# Mutating a nanobody against a Slackia antidote protein

The target is a putative addiction module antidote protein from Slackia: MRTKFTSWDIQEYLKTEEDIADYLNAAIEENDPEFLQVALGDIARARGMMELSRQTGLSREHLYRALSKDGNPRIKTVEKILDALGVEMVFRKKSPKGKSADSVM

The starting nanobody, numbered sequentially along its chain: DVQLQESGGGLVQAGGSLRLSCAASGSIPSLYVVGWWRQAPGKEREFVARIAGGTHIKLADSVKGRFTISIDSAENTLALQMNRLKPEDTAVYYCFAVRSPRYWGQGTQVTVSS

Predicted structure:
Amino acid sequence: MRTKFTSWDIQEYLKTEEDIADYLNAAIEENDPEFLQVALGDIARARGMMELSRQTGLSREHLYRALSKDGNPRIKTVEKILDALGVEMVFRKKSPKGKSADSVM
Amino acid sequence: DVQLQESGGGLVQAGGSLRLSCAASGSIPSLYVVGWWRQAPGKEREFVARIAGGTHIKLADSVKGRFTISIDSAENTLALQMNRLKPEDTAVYYCFAVRSPRYWGQGTQVTVSS
């Protein structure tokens, strides 16, 4: 267990579908579309671009572009990637305004 | 259980600089995000900067070009270098870390006089 801030690369900690789902959910909860985009990229590189390409049917070049920091993948592309990663998107009703600002706190 | 403690706040004249540090105690699992928020009197907390996934930096538009976020490897702390400070930067600055759940520091006051 670490007791201090050190440099790290999240890819080394993304081993299971549970790890992947937890990281994606954290990105969603931050309400930060740039983070969600980069989180997908981190996960794809941890899985391996060649394997992900095979499973999704998308070229490796397409995946690299779509999952780059500045990428803007179509929703269908995101769905293919998530399916290959063994995770699914689920939706819930937004919480009433008030104490939901605690996502910051 | 993670406890975060900020330091480096204080009173500074406009145009000046401060460096905030955030130290952690307790067991720190691998983190998803570390960063800084601030809260001025009577306002909601405002995002300042974060490092996501260890490598992905984002800064609020209001501080781009003036603030830098980093991991200080010599001190093993999260740092916020704040340059060209303005009175509107006056706030309590909070360190935060996300793994699940989110952890917050207790805040450090930064006051920028004109």

All structures and outcomes here are computed, not measured in experiments.

## K58S and V98R

Problem: Binder K58 forms a salt bridge with target D32, and binder V98 grazes target A26 and E30. Do K58S and V98R strengthen, weaken or preserve binding?

Solution: They preserve it, by this prediction, so the starting design remains the baseline. S58 hydrogen-bonds to target D32, while R98 pairs with target E29. One salt bridge may simply replace another.

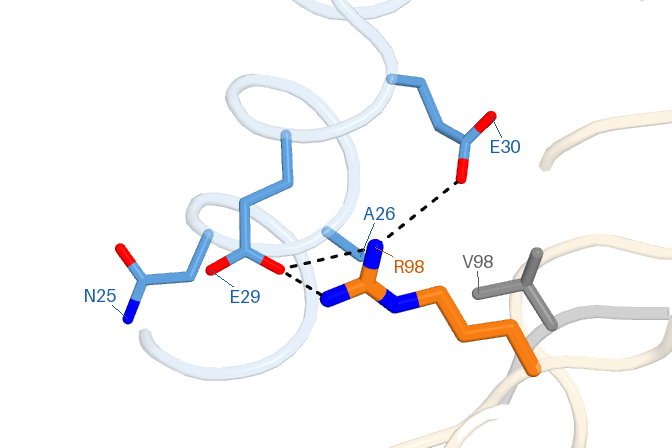
V98R near target A26, E29 and E30, with the old side chain gray, the new one orange and target residues blue. Only one of the repeated predictions is pictured each time, with dashes for its possible hydrogen bonds; the text counts only contacts that most of the models share.

## L31I and R50V

Problem: Binder L31 touches target F5 and W8, and binder R50 pairs with target D32. How do L31I and R50V look for binding?

Solution: Poor: predicted binding deteriorates, and both are dropped. The binder shifts, with I31 meeting target T3 through T6 and V50 meeting target F35. Losing a polar partner for target D32 may be the cost.

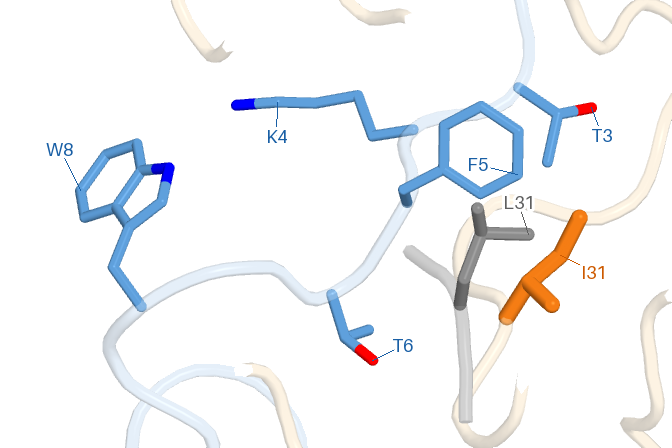
L31I near target T3, F5 and W8.

## R50L and G53S

Problem: Binder R50 pairs with target D32, and binder G53 shares a backbone hydrogen bond with target I10. How do R50L and G53S compare with the baseline?

Solution: The variant probably underperforms and is discarded. Its placement is too uncertain to read contacts from, though position 50 again loses its polar side chain.

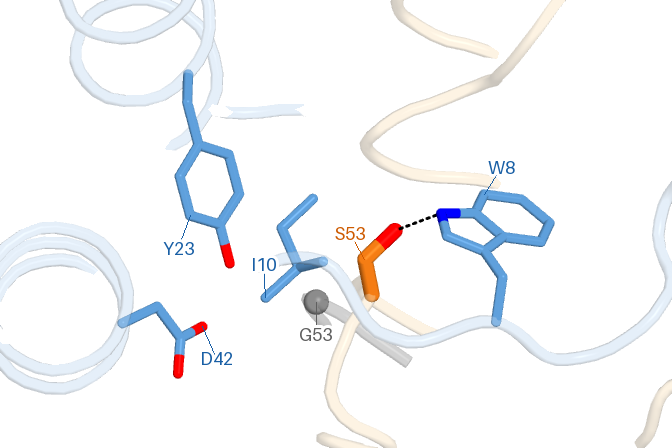
G53S near target W8, I10 and Y23.

## G26V and V34H

Problem: Binder G26 skims target R2 and T3, while binder V34 rests against target F5 and W8. Are G26V and V34H beneficial, detrimental or neutral?

Solution: Neutral in the model, so the baseline stands. Neither new residue holds a contact, and the binder moves, losing framework contacts with target F5. Binder P29 settling against target W8 and Y13 may compensate.

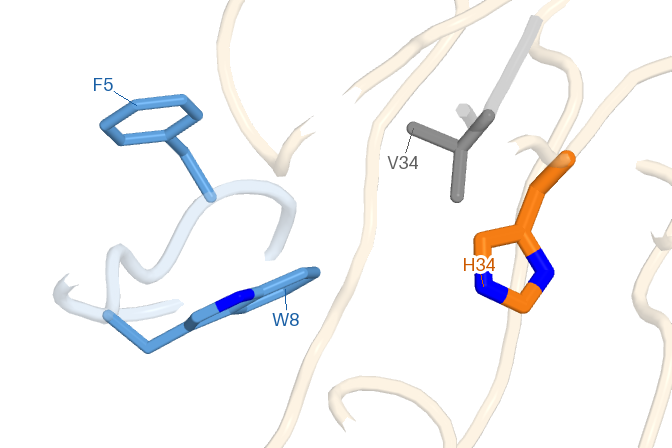
V34H near target F5 and W8.

## G54V and R102W

Problem: Binder G54 brushes target W8, and binder R102 pairs with target E30 and touches target V104. Briefly, what do G54V and R102W do to binding?

Solution: They impair it severely in the prediction and are rejected. No reliable arrangement emerges to explain why. Valine may not tolerate a backbone shape that glycine allows, but either mutation could be responsible.

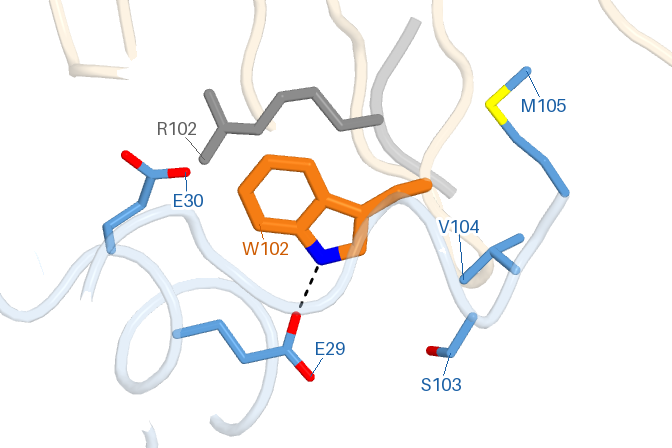
R102W near target E29, E30 and V104.

## R50H and G53I

Problem: Binder R50 pairs with target D32, and binder G53 bonds to the backbone of target I10. Do R50H and G53I weaken or strengthen the association?

Solution: Neither, as computed, and the baseline stays. In a shifted arrangement, H50 hydrogen-bonds to target E30 and D32, while I53 lies against target I10 and Y23. Histidine may preserve a polar role that valine and leucine cannot fill.

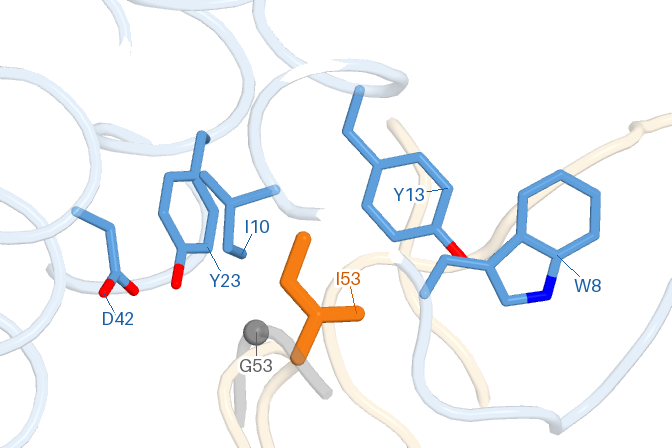
G53I near target I10 and Y23.

## T55W and R102E

Problem: Binder T55 grazes target W8, and binder R102 pairs with target E30. What is the best estimate for T55W and R102E?

Solution: They weaken binding, by this estimate, and are dropped. W55 finds little to touch. E102 puts a negative charge beside target E30, probably turning attraction into repulsion.

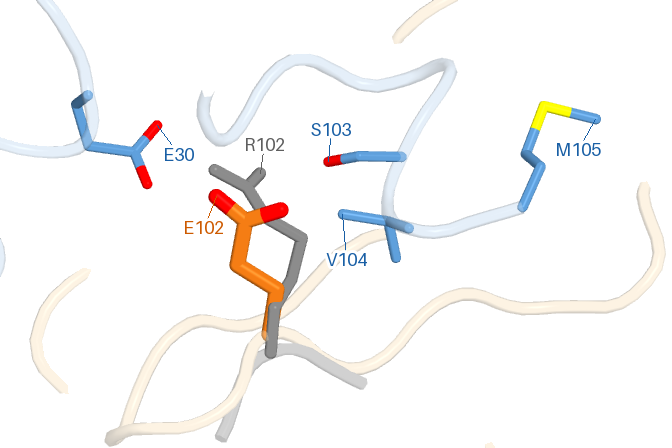
R102E near target E30 and V104.

## Y32K and I51R

Problem: Binder Y32 nestles among target I10, D22, Y23 and A26, while binder I51 skims target W8. How do Y32K and I51R look?

Solution: Unremarkable, with predicted binding about unchanged, so neither is kept. The binder shifts and R51 hardly engages. K32 touches target Y13 and pairs with target D19, perhaps offsetting the lost ring.

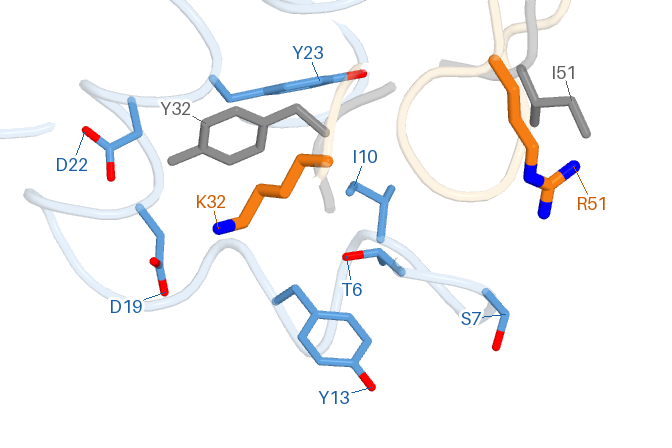
Y32K and I51R near target S7, Y13, D19 and Y23.

## I28M and I51L

Problem: Binder I28 lies along target R2 and T3, and binder I51 brushes target W8. How do I28M and I51L measure up?

Solution: The variant probably matches the baseline, which stays. Despite a shift, M28 still holds target T3, and L51 makes no lasting contact. These conservative swaps seem to cost little.

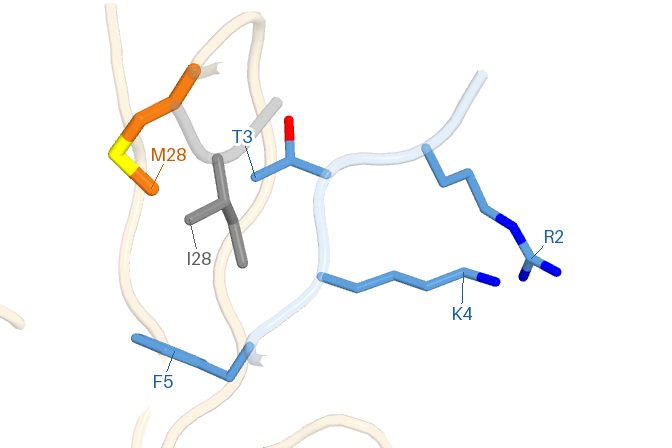
I28M near target R2 and T3.

## H56Y and P101R

Problem: Binder H56 touches target V38 and hydrogen-bonds to target D42, while binder P101 has no stable contact. Which label fits H56Y and P101R: beneficial, detrimental or neutral?

Solution: Beneficial in the prediction, making this the new baseline. The binder repositions, and Y56 lies against target E34 and F35, hydrogen-bonding to target D32 and E34. Tyrosine's ring and hydroxyl plausibly suit this mixed oily and acidic patch. R101 stays unengaged, though an indirect contribution is possible.

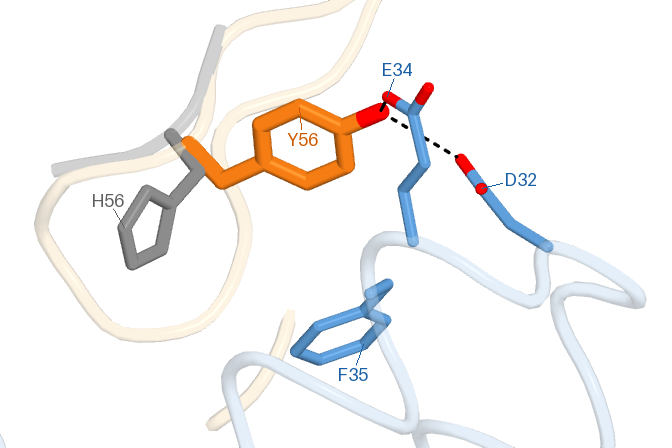
H56Y near target D32, E34 and F35, with the old binder laid onto the new pose.

## G53A, G54L, K58E and F96I

Problem: Binder G53 skims target I10 and Y23, and binder G54 shares a backbone hydrogen bond with target W8. Binder K58 pairs with target D32, which neighbors the E30 that binder F96 grazes. What do G53A, G54L, K58E and F96I do to binding?

Solution: They sharply impair modelled binding, and all are discarded. A53 touches target Y23, but L54 loses the backbone bond, I96 is unengaged and E58 sits near target D32 and E34. Charge repulsion and a distorted loop are both plausible causes.

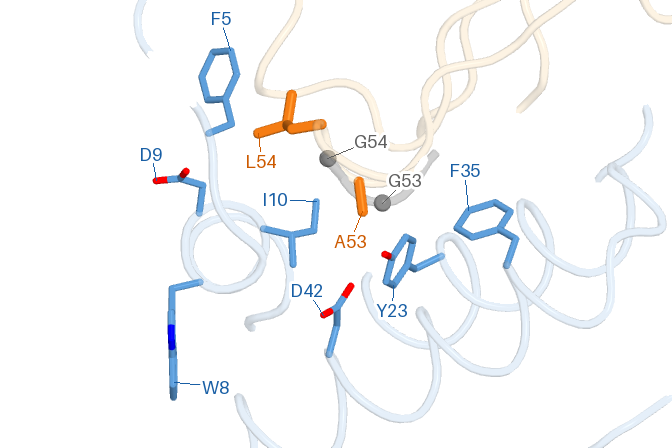
G53A and G54L near target F5, W8 and Y23.

## P29T and Y32L

Problem: Binder P29 touches target W8 and Y13, while binder Y32 reaches target I10, L14, D19, D22, Y23 and A26. Do P29T and Y32L weaken or strengthen the association?

Solution: They are predicted to do neither, so the baseline holds. T29 keeps target W8, and L32 keeps target D22 and Y23. The thinner contacts do not readily explain the tie.

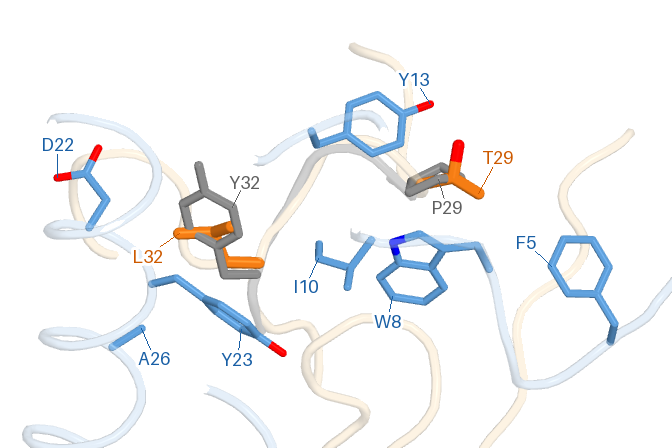
Y32L and P29T near target W8, Y13, D22 and Y23.

## G53P

Problem: Binder G53 lightly contacts target W8, I10, Y23, F35 and D42. Does G53P strengthen, weaken or preserve binding?

Solution: It weakens binding, by this estimate, and is rejected. P53 presses against target W8, I10 and Y23, but binder K58 loses its salt bridge with target D32. Since isoleucine was tolerated here in an earlier pair, proline's rigid backbone is a likelier culprit than bulk.

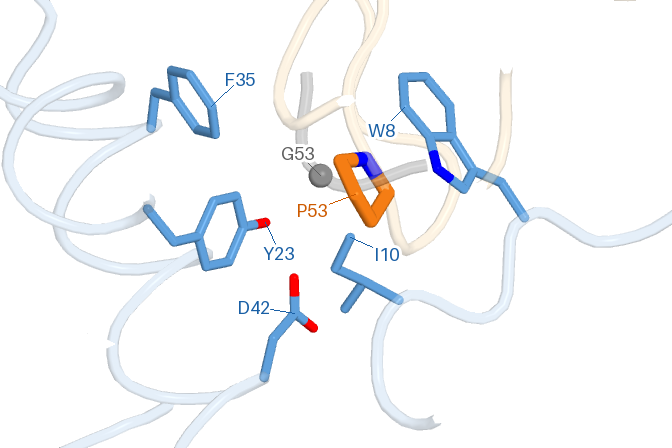
G53P near target W8, I10 and Y23.

## S30K, L31M, Y32L and V98R

Problem: Binder S30 touches target Y13, and binder L31 grazes target W8 and I10. Binder Y32 sits against target D22 and Y23, among others, and binder V98 meets target A26. How do S30K, L31M, Y32L and V98R look?

Solution: Promising: predicted binding improves, and all four enter the baseline. K30, M31 and L32 keep some of the old contacts. As the binder shifts, R98 pairs with target E29 and E30, and binder R99 with target D22. Charge matching may help, although V98R and Y32L each appeared in neutral variants, so no single mutation earns the credit.

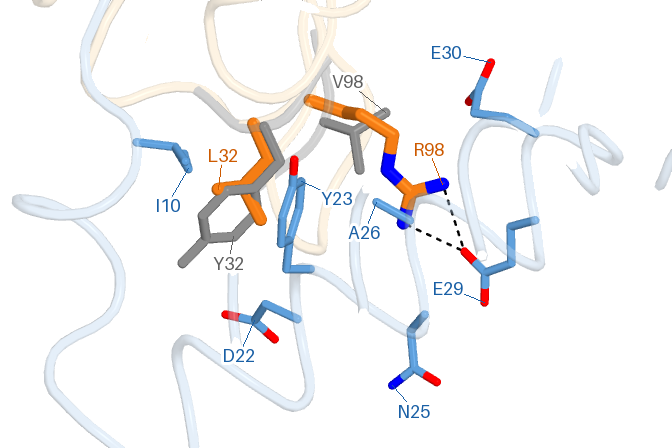
Y32L and V98R near target D22, Y23, E29 and E30.

## L32F and R99F

Problem: Binder L32 touches target D22 and Y23, and binder R99 pairs with target D19 and D22. How do L32F and R99F compare with the baseline?

Solution: The variant probably outperforms it and becomes the baseline. F32 fills the site between target I10, D22, Y23 and A26, as tyrosine once did. F99 holds no contact, but binder K30 takes over target D19. Fuller packing may outweigh the lost salt bridges.

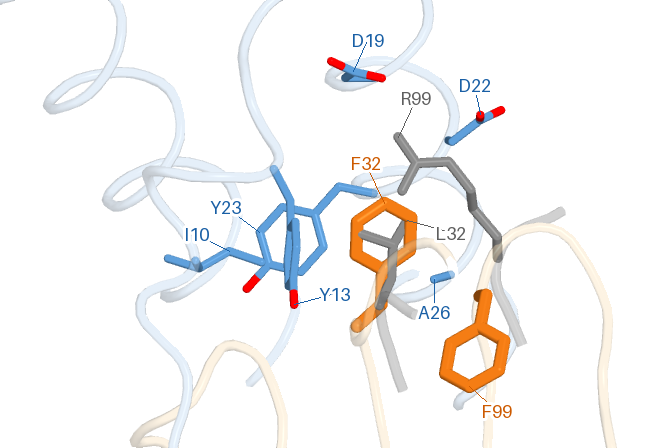
L32F and R99F near target I10, D19, D22 and Y23.

## R102N

Problem: Binder R102 now forms a salt bridge and a hydrogen bond with target E29. Is R102N beneficial, detrimental or neutral?

Solution: Beneficial, as computed, and it is kept. N102 has no lasting contact, but binder R98 regains target E29 and E30, and binder K30 adds target D22. Perhaps the two arginines competed for one acidic patch. Asparagine would relieve that without glutamate's repulsion or tryptophan's bulk.

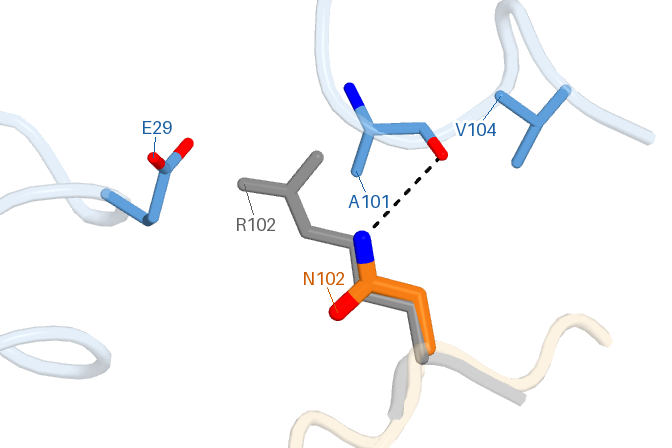
R102N near target E29 and V104.

## The best design

The overall best carries S30K, L31M, Y32F, H56Y, V98R, R99F, P101R and R102N. It is predicted to bind far better than the start, with a confidently modelled interface.

Its sequence: DVQLQESGGGLVQAGGSLRLSCAASGSIPKMFVVGWWRQAPGKEREFVARIAGGTYIKLADSVKGRFTISIDSAENTLALQMNRLKPEDTAVYYCFARFSRNYWGQGTQVTVSS

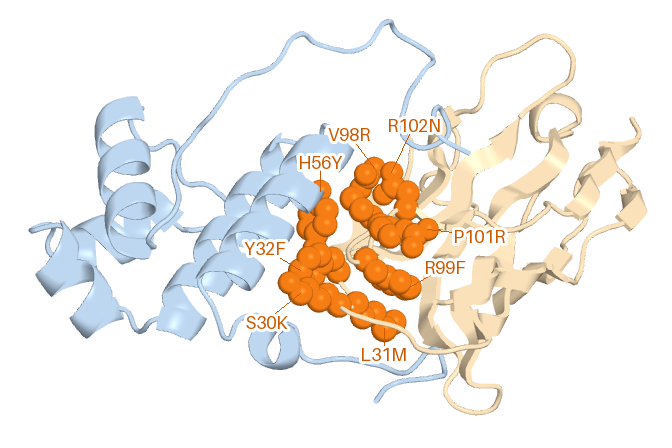
The final complex, with the target pale blue, the binder pale orange and mutated side chains as orange spheres.

## What this target wants

The predictions favor a hydrophobic cradle for target F5 and W8, built from binder L4, C22, A24, M31, V34, I51, I71 and L78. Backbone hydrogen bonds from binder I28, M31 and N76 secure the same N-terminal stretch.

Along the target's helices, they favor aromatic rings at binder 32, against target I10, Y23 and A26, and at binder 56, against target F35 and V38. Acidic patches suit well-placed positive charges: binder K30 for target D19 and D22, binder R50 for target E30 and D32, and binder R98 for target E30.

They disfavor proline at binder 53 and, alongside R98, arginine at binder 102. On less certain evidence from combined mutations, they also argue against replacing binder G54 with a bulky residue, putting an aliphatic side chain at binder 50, or placing glutamate at binder 58 or 102.